The binder covered a mostly helical surface, with adjoining loops, on an AAA family ATPase from Coriobacteriia.

Target sequence, possibly a single domain of the protein: MLFILTGDIQIGKTRWLKSTCRKLAADGIPCAGVVAPGVWVPSEHGDANGFEKLGIDNLLLPQGERIPFARRRDLAQAEGMFDPNSQSAQIQLGWEISDDAIVQVNAHFDLIAARTHHNGRQSLLVVDELGRLELIRNQGLTSALALLDEGPNPAFPHALIVVRDVLVDPARERFAPSWGDPALVSPTQDAEEAIRRAFKATR

Starting minibinder, 83 residues: PPGPPLTPSQEERILLASIQAHEILAEIYGGPPTYGDPNNEIKRAVAKAFADHPADIENVSDEELRRRVREGIEEARREREQQ

Here is the predicted structure of the unmutated complex.
Amino acid sequence: MLFILTGDIQIGKTRWLKSTCRKLAADGIPCAGVVAPGVWVPSEHGDANGFEKLGIDNLLLPQGERIPFARRRDLAQAEGMFDPNSQSAQIQLGWEISDDAIVQVNAHFDLIAARTHHNGRQSLLVVDELGRLELIRNQGLTSALALLDEGPNPAFPHALIVVRDVLVDPARERFAPSWGDPALVSPTQDAEEAIRRAFKATR
Amino acid sequence: PPGPPLTPSQEERILLASIQAHEILAEIYGGPPTYGDPNNEIKRAVAKAFADHPADIENVSDEELRRRVREGIEEARREREQQ
Repeated sequence: MLFILTGDIQIGKTRWLKSTCRKLAADGIPCAGVVAPGVWVPSEHGDANGFEKLGIDNLLLPQGERIPFARRRDLAQAEGMFDPNSQSAQIQLGWEISDDAIVQVNAHFDLIAARTHHNGRQSLLVVDELGRLELIRNQGLTSALALLDEGPNPAFPHALIVVRDVLVDPARERFAPSWGDPALVSPTQDAEEAIRRAFKATR
Repeated sequence: PPGPPLTPSQEERILLASIQAHEILAEIYGGPPTYGDPNNEIKRAVAKAFADHPADIENVSDEELRRRVREGIEEARREREQQ
């Protein structure tokens, strides 16, 4: 089953993802893929909690390596770190995504795909986040897209992807042929329970 | 049946092979491969092929691994050009 995590609560989403992956792993359901924690600082121009997001890291699962992935475009420009030839710059994202980081994360997904032929323990495939770069331009995390487009397999009978509300319909259109109609979930205990039920029902 | 679990050393070799394949293909085409590009499929197949025989690459230098990755890519590209 494919789960699409969407919603308006950005800080709560990452905390929920990390907690849910940890709980699932403790119950014998490993998670593989990526979680994208934000780099937050206190700010008078911040959100309702007084925080401002300056960047995005990728936390590679299951090994737990954390790599810098993106910076806000205005901050990258001010620091002289903006690359006008990057994938993110060419589609004018608000984030300067490191093309070198994209290569590293794609290699991680290629390794995940290669591991499906080794040790048949059922796992949750986690992809945080698929954005315009992936769903509109077929760029960015292309190895994650390829793995998802193949549909469920014995190693990954279920997947959880993070998608912004405006991209839910493109994501459903892309993945429904391989996964069936996705379950739309919010970062709640009900979503965690739905994932657990899907693993129990897997034969 | 699935093969034995990959060792951390074998996983590092496969990860590096995938990175090298990305670099070689990006060099050839002047940018990162897009999804659905046959060259992106070749990149993924390289990682899988090495995972199928992980002992063969575990003790291979980074330079020799890159050479094998390039050979696999070039062979697959020649096959497509014949079609």

All structures and outcomes here were computed, and none was confirmed by experiment.

At the start, binder helix 1 lay along target V103, A107, D110, L111 and R115. The binder's N-terminal loop ran beside target residues 117 to 119, and its middle loop reached target N138 and Q139. Each trial was built on and compared with the reference, the best design so far. Changed positions are the binder's, and the residues they touched are the target's.

Trial 1 changed E to L at position 11 and I to Y at position 14. Both old residues rested on target L111, and E11 formed a salt bridge with R115. The changes rendered the binder far less potent in predicted binding. No reliable placement emerged; loss of the charge pair or crowding by tyrosine could have been responsible.

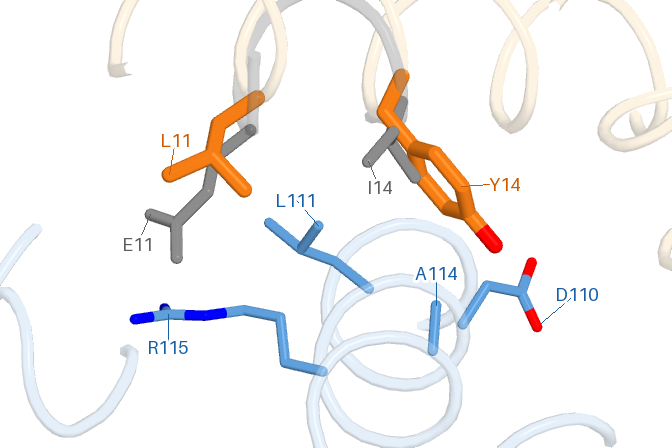
I to Y at position 14 and E to L at position 11 near target L111 and R115, with old side chains gray, new ones orange and target residues blue. Dashes in these pictures mark polar contacts in a single prediction; the discussion ignores those that don't recur across predictions.

Trial 2 changed P to Y at position 5, which touched target N119, and E to P at position 11, the partner of R115. Predicted recognition was much poorer, and the binding mode became uncertain. Proline cannot form the salt bridge and may have strained helix 1, though the tyrosine's share was unknown.

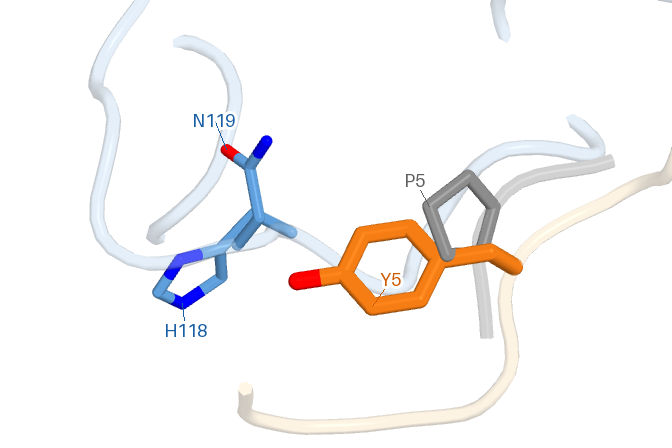
P to Y at position 5 near target H118 and N119.

Trial 3 changed L to V at position 6, which lay against target R115 and H118, and L to M at position 15, which covered A107 and L111. The reference remained the better predicted binder. V6 only grazed H118, while M15 kept both partners and added H108. Shortening residue 6 may have cost more than the flexible methionine returned.

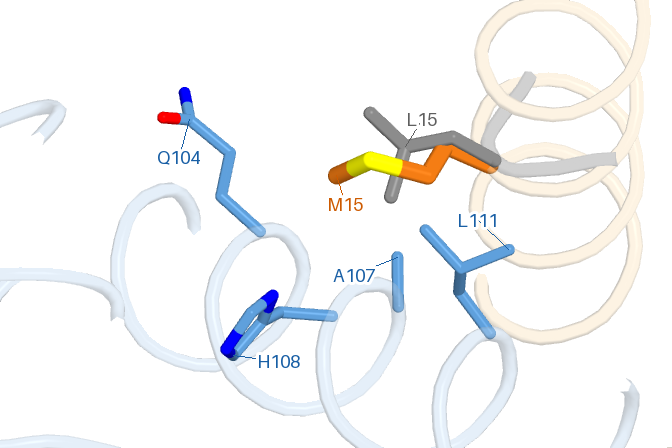
L to M at position 15 near target A107, H108 and L111.

Trial 4 changed E to P at position 11, A to I at position 47 and A to G at position 51. E11 paired with target R115, A47 brushed D110 and A114, and A51 touched A114 while its backbone hydrogen-bonded to H118. The set was predicted to impair binding severely, leaving no dependable complex. The proline shared with trial 2 was a suspect, but was again not isolated.

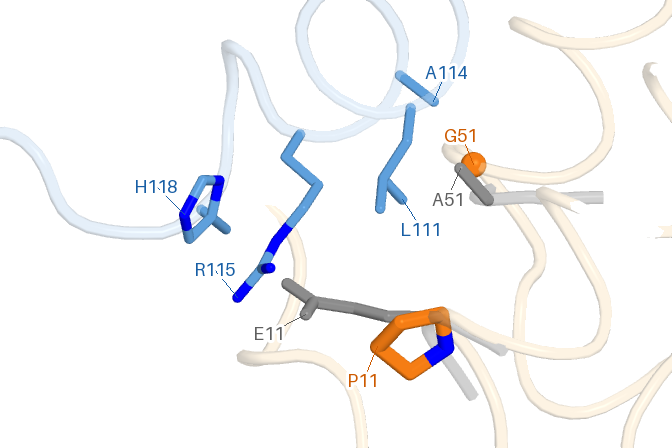
E to P at position 11 and A to G at position 51 near target L111, A114, R115 and H118.

Trial 5 changed T to Y at position 34 and Y to F at position 35. T34 touched target Q139; Y35 hydrogen-bonded to D149 and the N138 backbone and lay against L145, A146 and R174. Computed binding strength persisted, and the reference was retained. Y34 found no stable partner, F35 touched only T142, and binder P32 left target Q87. The contacts did not explain why these losses cost so little.

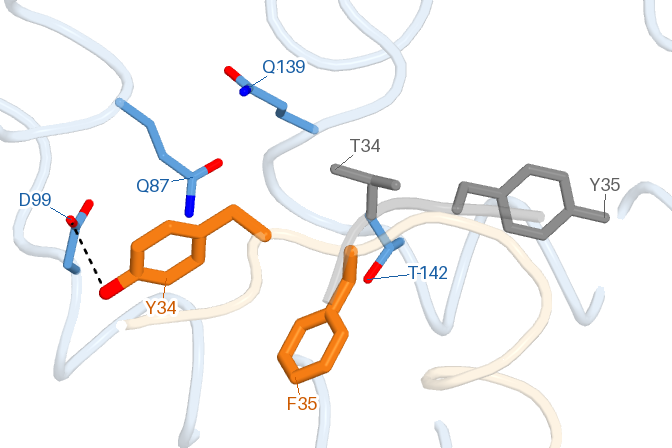
T to Y at position 34 and Y to F at position 35 near target Q87, Q139 and T142, with the old binder laid onto the new pose.

Trial 6 changed I to V at position 14, on target L111, and T to V at position 34, on Q139. The pair rendered the binder more potent in the prediction and entered the reference. V14 still touched L111, and V34 met N138. Binder H22 and N39 gained hydrogen bonds to target D110 and the T142 backbone, respectively, while binder K43 released D110 and S143, and binder R44 gave way to N39 on target A146. The valines may have let the helices settle differently.

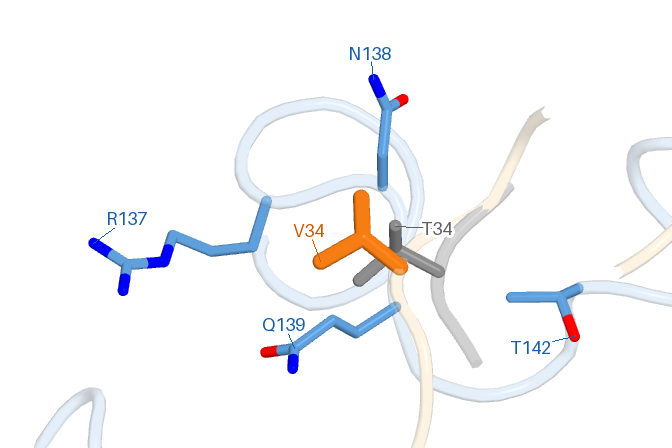
T to V at position 34 near target N138 and Q139.

Trial 7 changed V to W at position 14, P to G at position 32 and V to N at position 34. The old residues touched target L111, Q87 and N138, respectively. Modelled recognition was far poorer. The binder shifted: W14 spanned L111 and A114, G32 lost steady contact, N34 skimmed Q139, and binder Y35 lost its backbone pairing with N138. Bulk at 14, as in trial 1, or a looser loop may have unseated it.

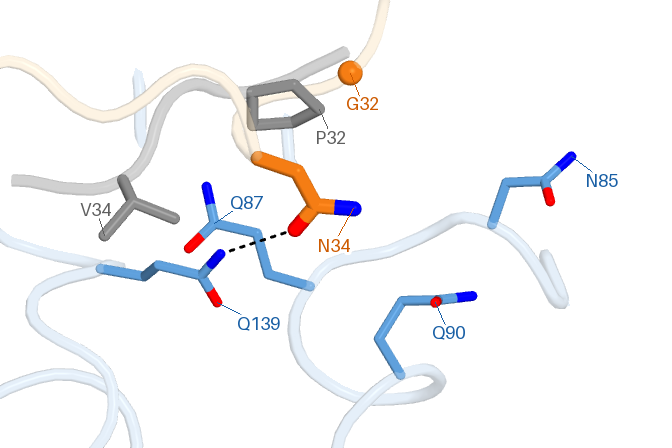
V to N at position 34 and P to G at position 32 near target Q87 and Q139, with the old binder laid onto the new pose.

Trial 8 changed G to L at position 3, P to L at position 33 and H to G at position 53. In the reference, G3 grazed target H117, P33 grazed T142, and H53 had no consistent partner. The variant was predicted to outperform the reference and replaced it. L3 paired its backbone with those of H117 and N119 and leaned on H118. L33 made only light contacts and G53 no steady ones, while binder Y35 gained another hydrogen bond to N138. Firmer N-terminal anchoring was a plausible reason.

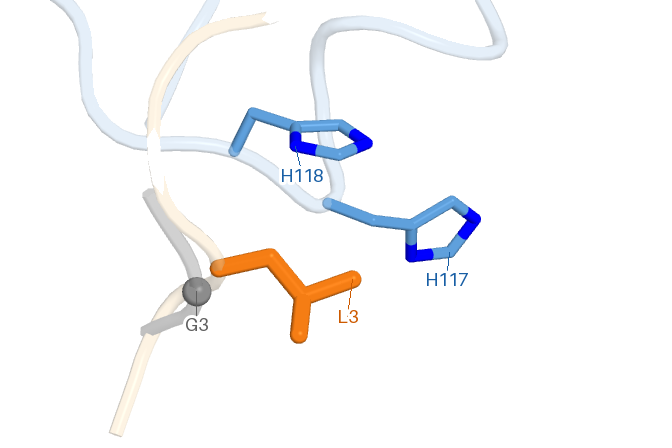
G to L at position 3 near target H117 and H118.

Trial 9 changed L to A at position 15, which covered target A107 and L111, and E to A at position 41, which had no lasting contact. The changes were expected to impair binding greatly, and the binder could not be placed with confidence. Alanine was probably too small for this hydrophobic patch, although an indirect effect from position 41 remained possible.

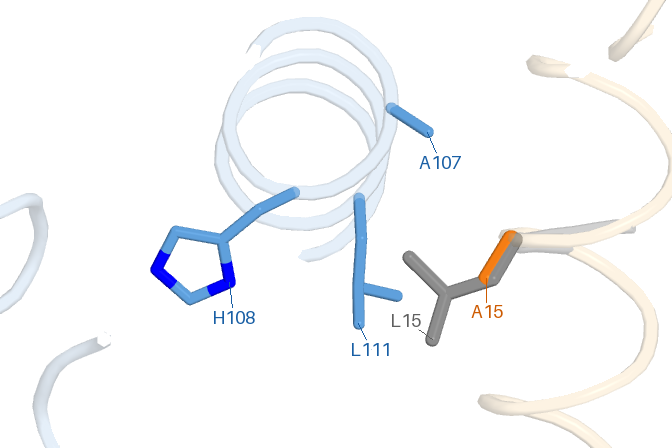
L to A at position 15 near target A107 and L111, with the variant laid onto the earlier pose.

Trial 10 changed L to Q at position 3, E to Y at position 11 and Y to W at position 35. L3 lay along target residues 117 to 119, E11 paired with R115, and Y35 hydrogen-bonded to N138 and D149. Predicted binding strength shrank sharply. With no trustworthy complex, the missing carboxylate could not be weighed against tryptophan's bulk or the lost leucine.

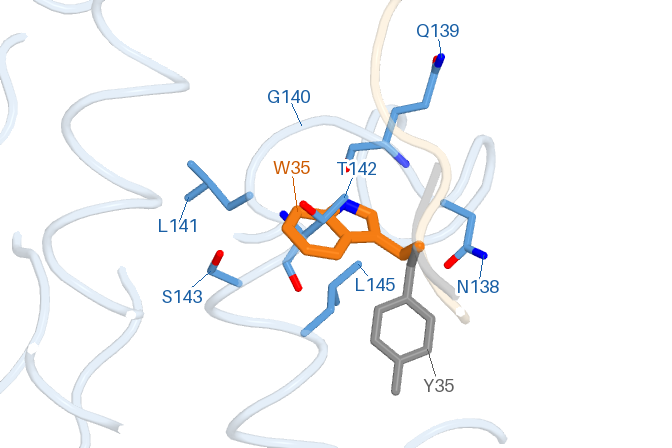
Y to W at position 35 near target N138, T142 and L145, with the variant laid onto the earlier pose.

Trial 11 changed P to Y at position 4, whose backbone bonded to target H118, and S to D at position 18, which touched A107 and hydrogen-bonded to D110. This rendered the binder far less potent in modelled binding, with no settled position. Aspartate facing D110 likely replaced a hydrogen bond with charge repulsion, though the tyrosine may have contributed.

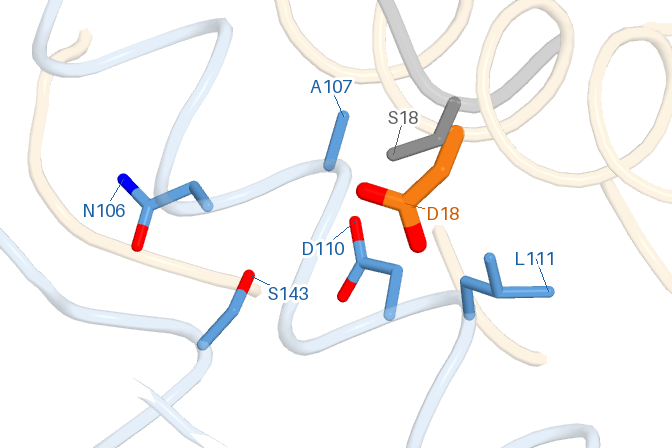
S to D at position 18 near target A107 and D110, with the variant laid onto the earlier pose.

Trial 12 changed L to I at position 15, on target A107 and L111, and V to I at position 46, which lacked a steady partner. Predicted recognition was better, and the variant became the reference. I15 kept both contacts and I46 reached D110, although binder I19 left A107. The extra carbon at 46 or the different branching at 15 may have tightened the fit.

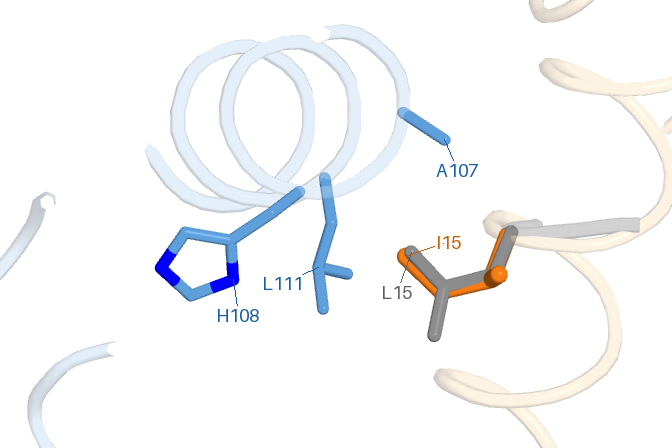
L to I at position 15 near target A107, H108 and L111.

Trial 13 changed S to T at position 18, hydrogen-bonded to target D110, and V to M at position 34, against N138 and Q139. The reference was by far the better predicted binder. Both new residues kept their neighbours, but T18 lacked the hydrogen bond, and binder I19 and I46 left target V103 and D110. Threonine's extra methyl may have crowded a tight site.

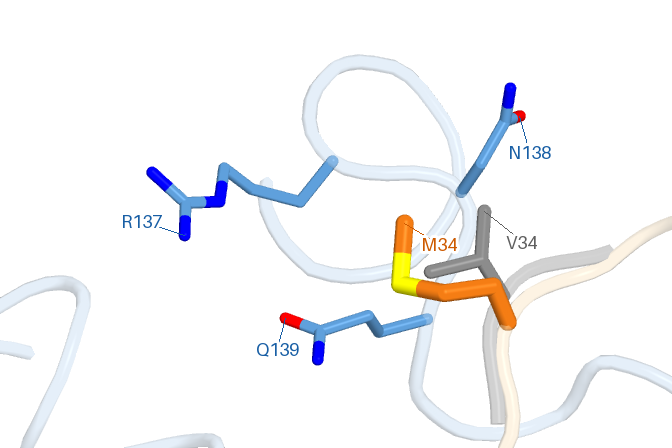
V to M at position 34 near target R137, N138 and Q139.

Trial 14 changed P to H at position 2, on target H118 and N119, and I to E at position 15, on A107 and L111. The pair was predicted to impair binding. H2 made only glancing contacts, and E15 retained just L111. Charge on a hydrophobic patch or a looser terminus may have outweighed new contacts from binder I19 and N39.

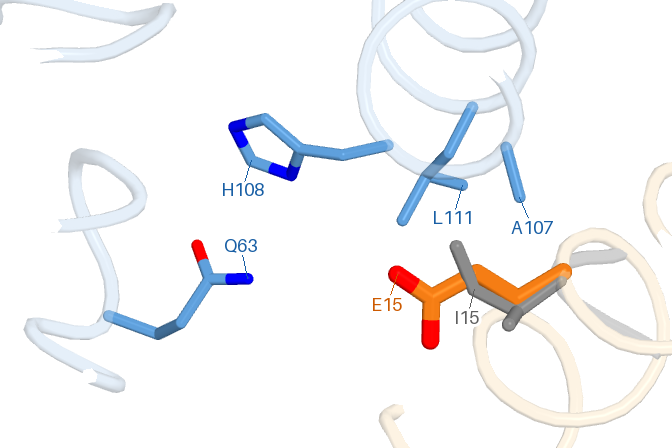
I to E at position 15 near target A107, H108 and L111.

Trial 15 changed L to M at position 6, E to M at position 11 and N to Y at position 39. L6 touched target H118, E11 paired with R115, and N39 bonded to the T142 backbone and touched A146. Computed binding strength fell steeply. M6 added A114 and R115, M11 met L111 and R115 without a salt bridge, and Y39 touched only S143. Extra packing apparently could not replace the polar links.

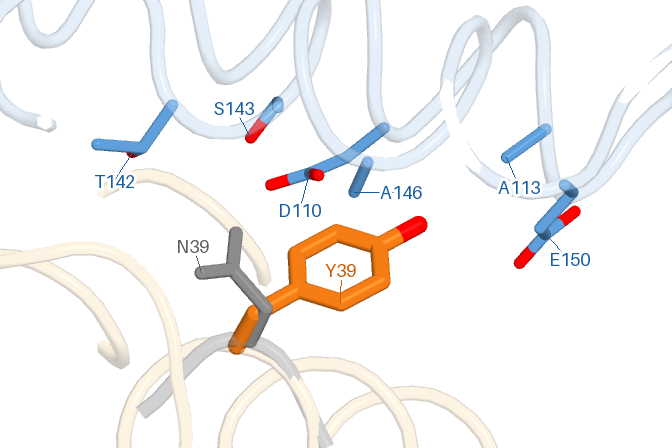
N to Y at position 39 near target T142, S143 and A146.

Trial 16 changed P to Y at position 2, L to S at position 3 and N to Y at position 39. P2 and L3 engaged the target around H118 and N119, and N39 bonded to T142. The set rendered the binder much less potent in predicted binding. Y2 kept only N119, S3 bonded only to H117, and Y39 lay on S143 and A146 without the hydrogen bond. That loss, shared with trial 15, and weaker N-terminal anchoring were both plausible causes.

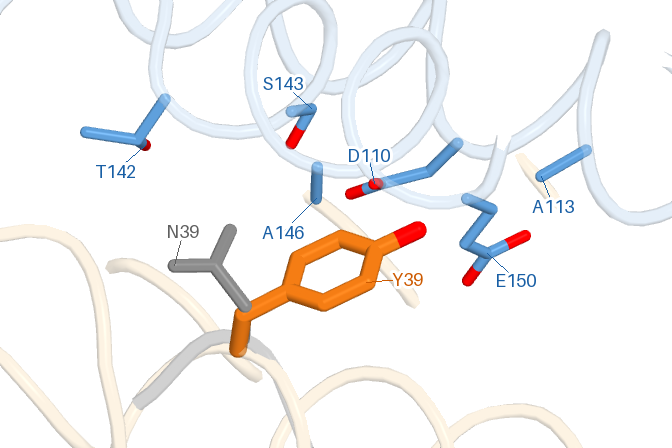
N to Y at position 39 beside target T142, S143, A146 and E150.

The best design came from trial 12 and was predicted to bind far better than the start. It carried L3, V14, I15, L33, V34, I46 and G53, accumulated in trials 6, 8 and 12.

Final sequence: PPLPPLTPSQEERVILASIQAHEILAEIYGGPLVYGDPNNEIKRAIAKAFADGPADIENVSDEELRRRVREGIEEARREREQQ

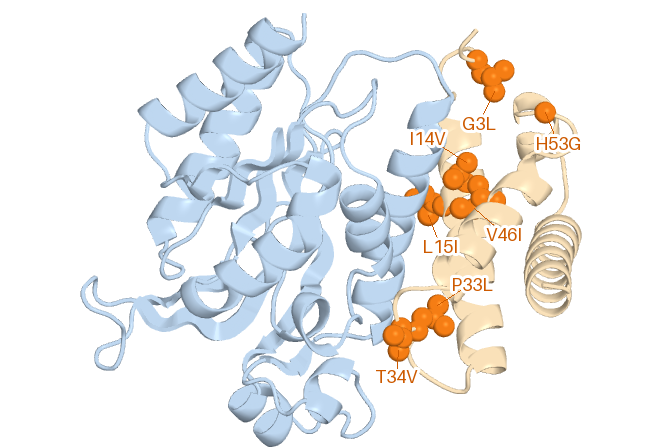
The final complex, with the target pale blue, the binder pale orange and side chains that differ from the start as orange spheres.

Because changes always came in groups, preferences at single positions remained inferences. On binder helix 1, the predictions favored glutamate at 11 for target R115, branched aliphatic residues at 14 and 15 over the A107 and L111 patch, and serine at 18 and histidine at 22 bonding to D110. On helix 2, they favored asparagine at 39 for the target T142 backbone and isoleucine at 46 against D110. In the loops, they favored leucines at 3 and 6 beside target H118 and valine at 34 beside N138. Binder Y35 made broad contacts, although phenylalanine was tolerated alongside tyrosine at 34. The predictions disfavored designs that replaced E11 or S18, put large aromatics at 14 or 39, or placed a small or charged residue at 15.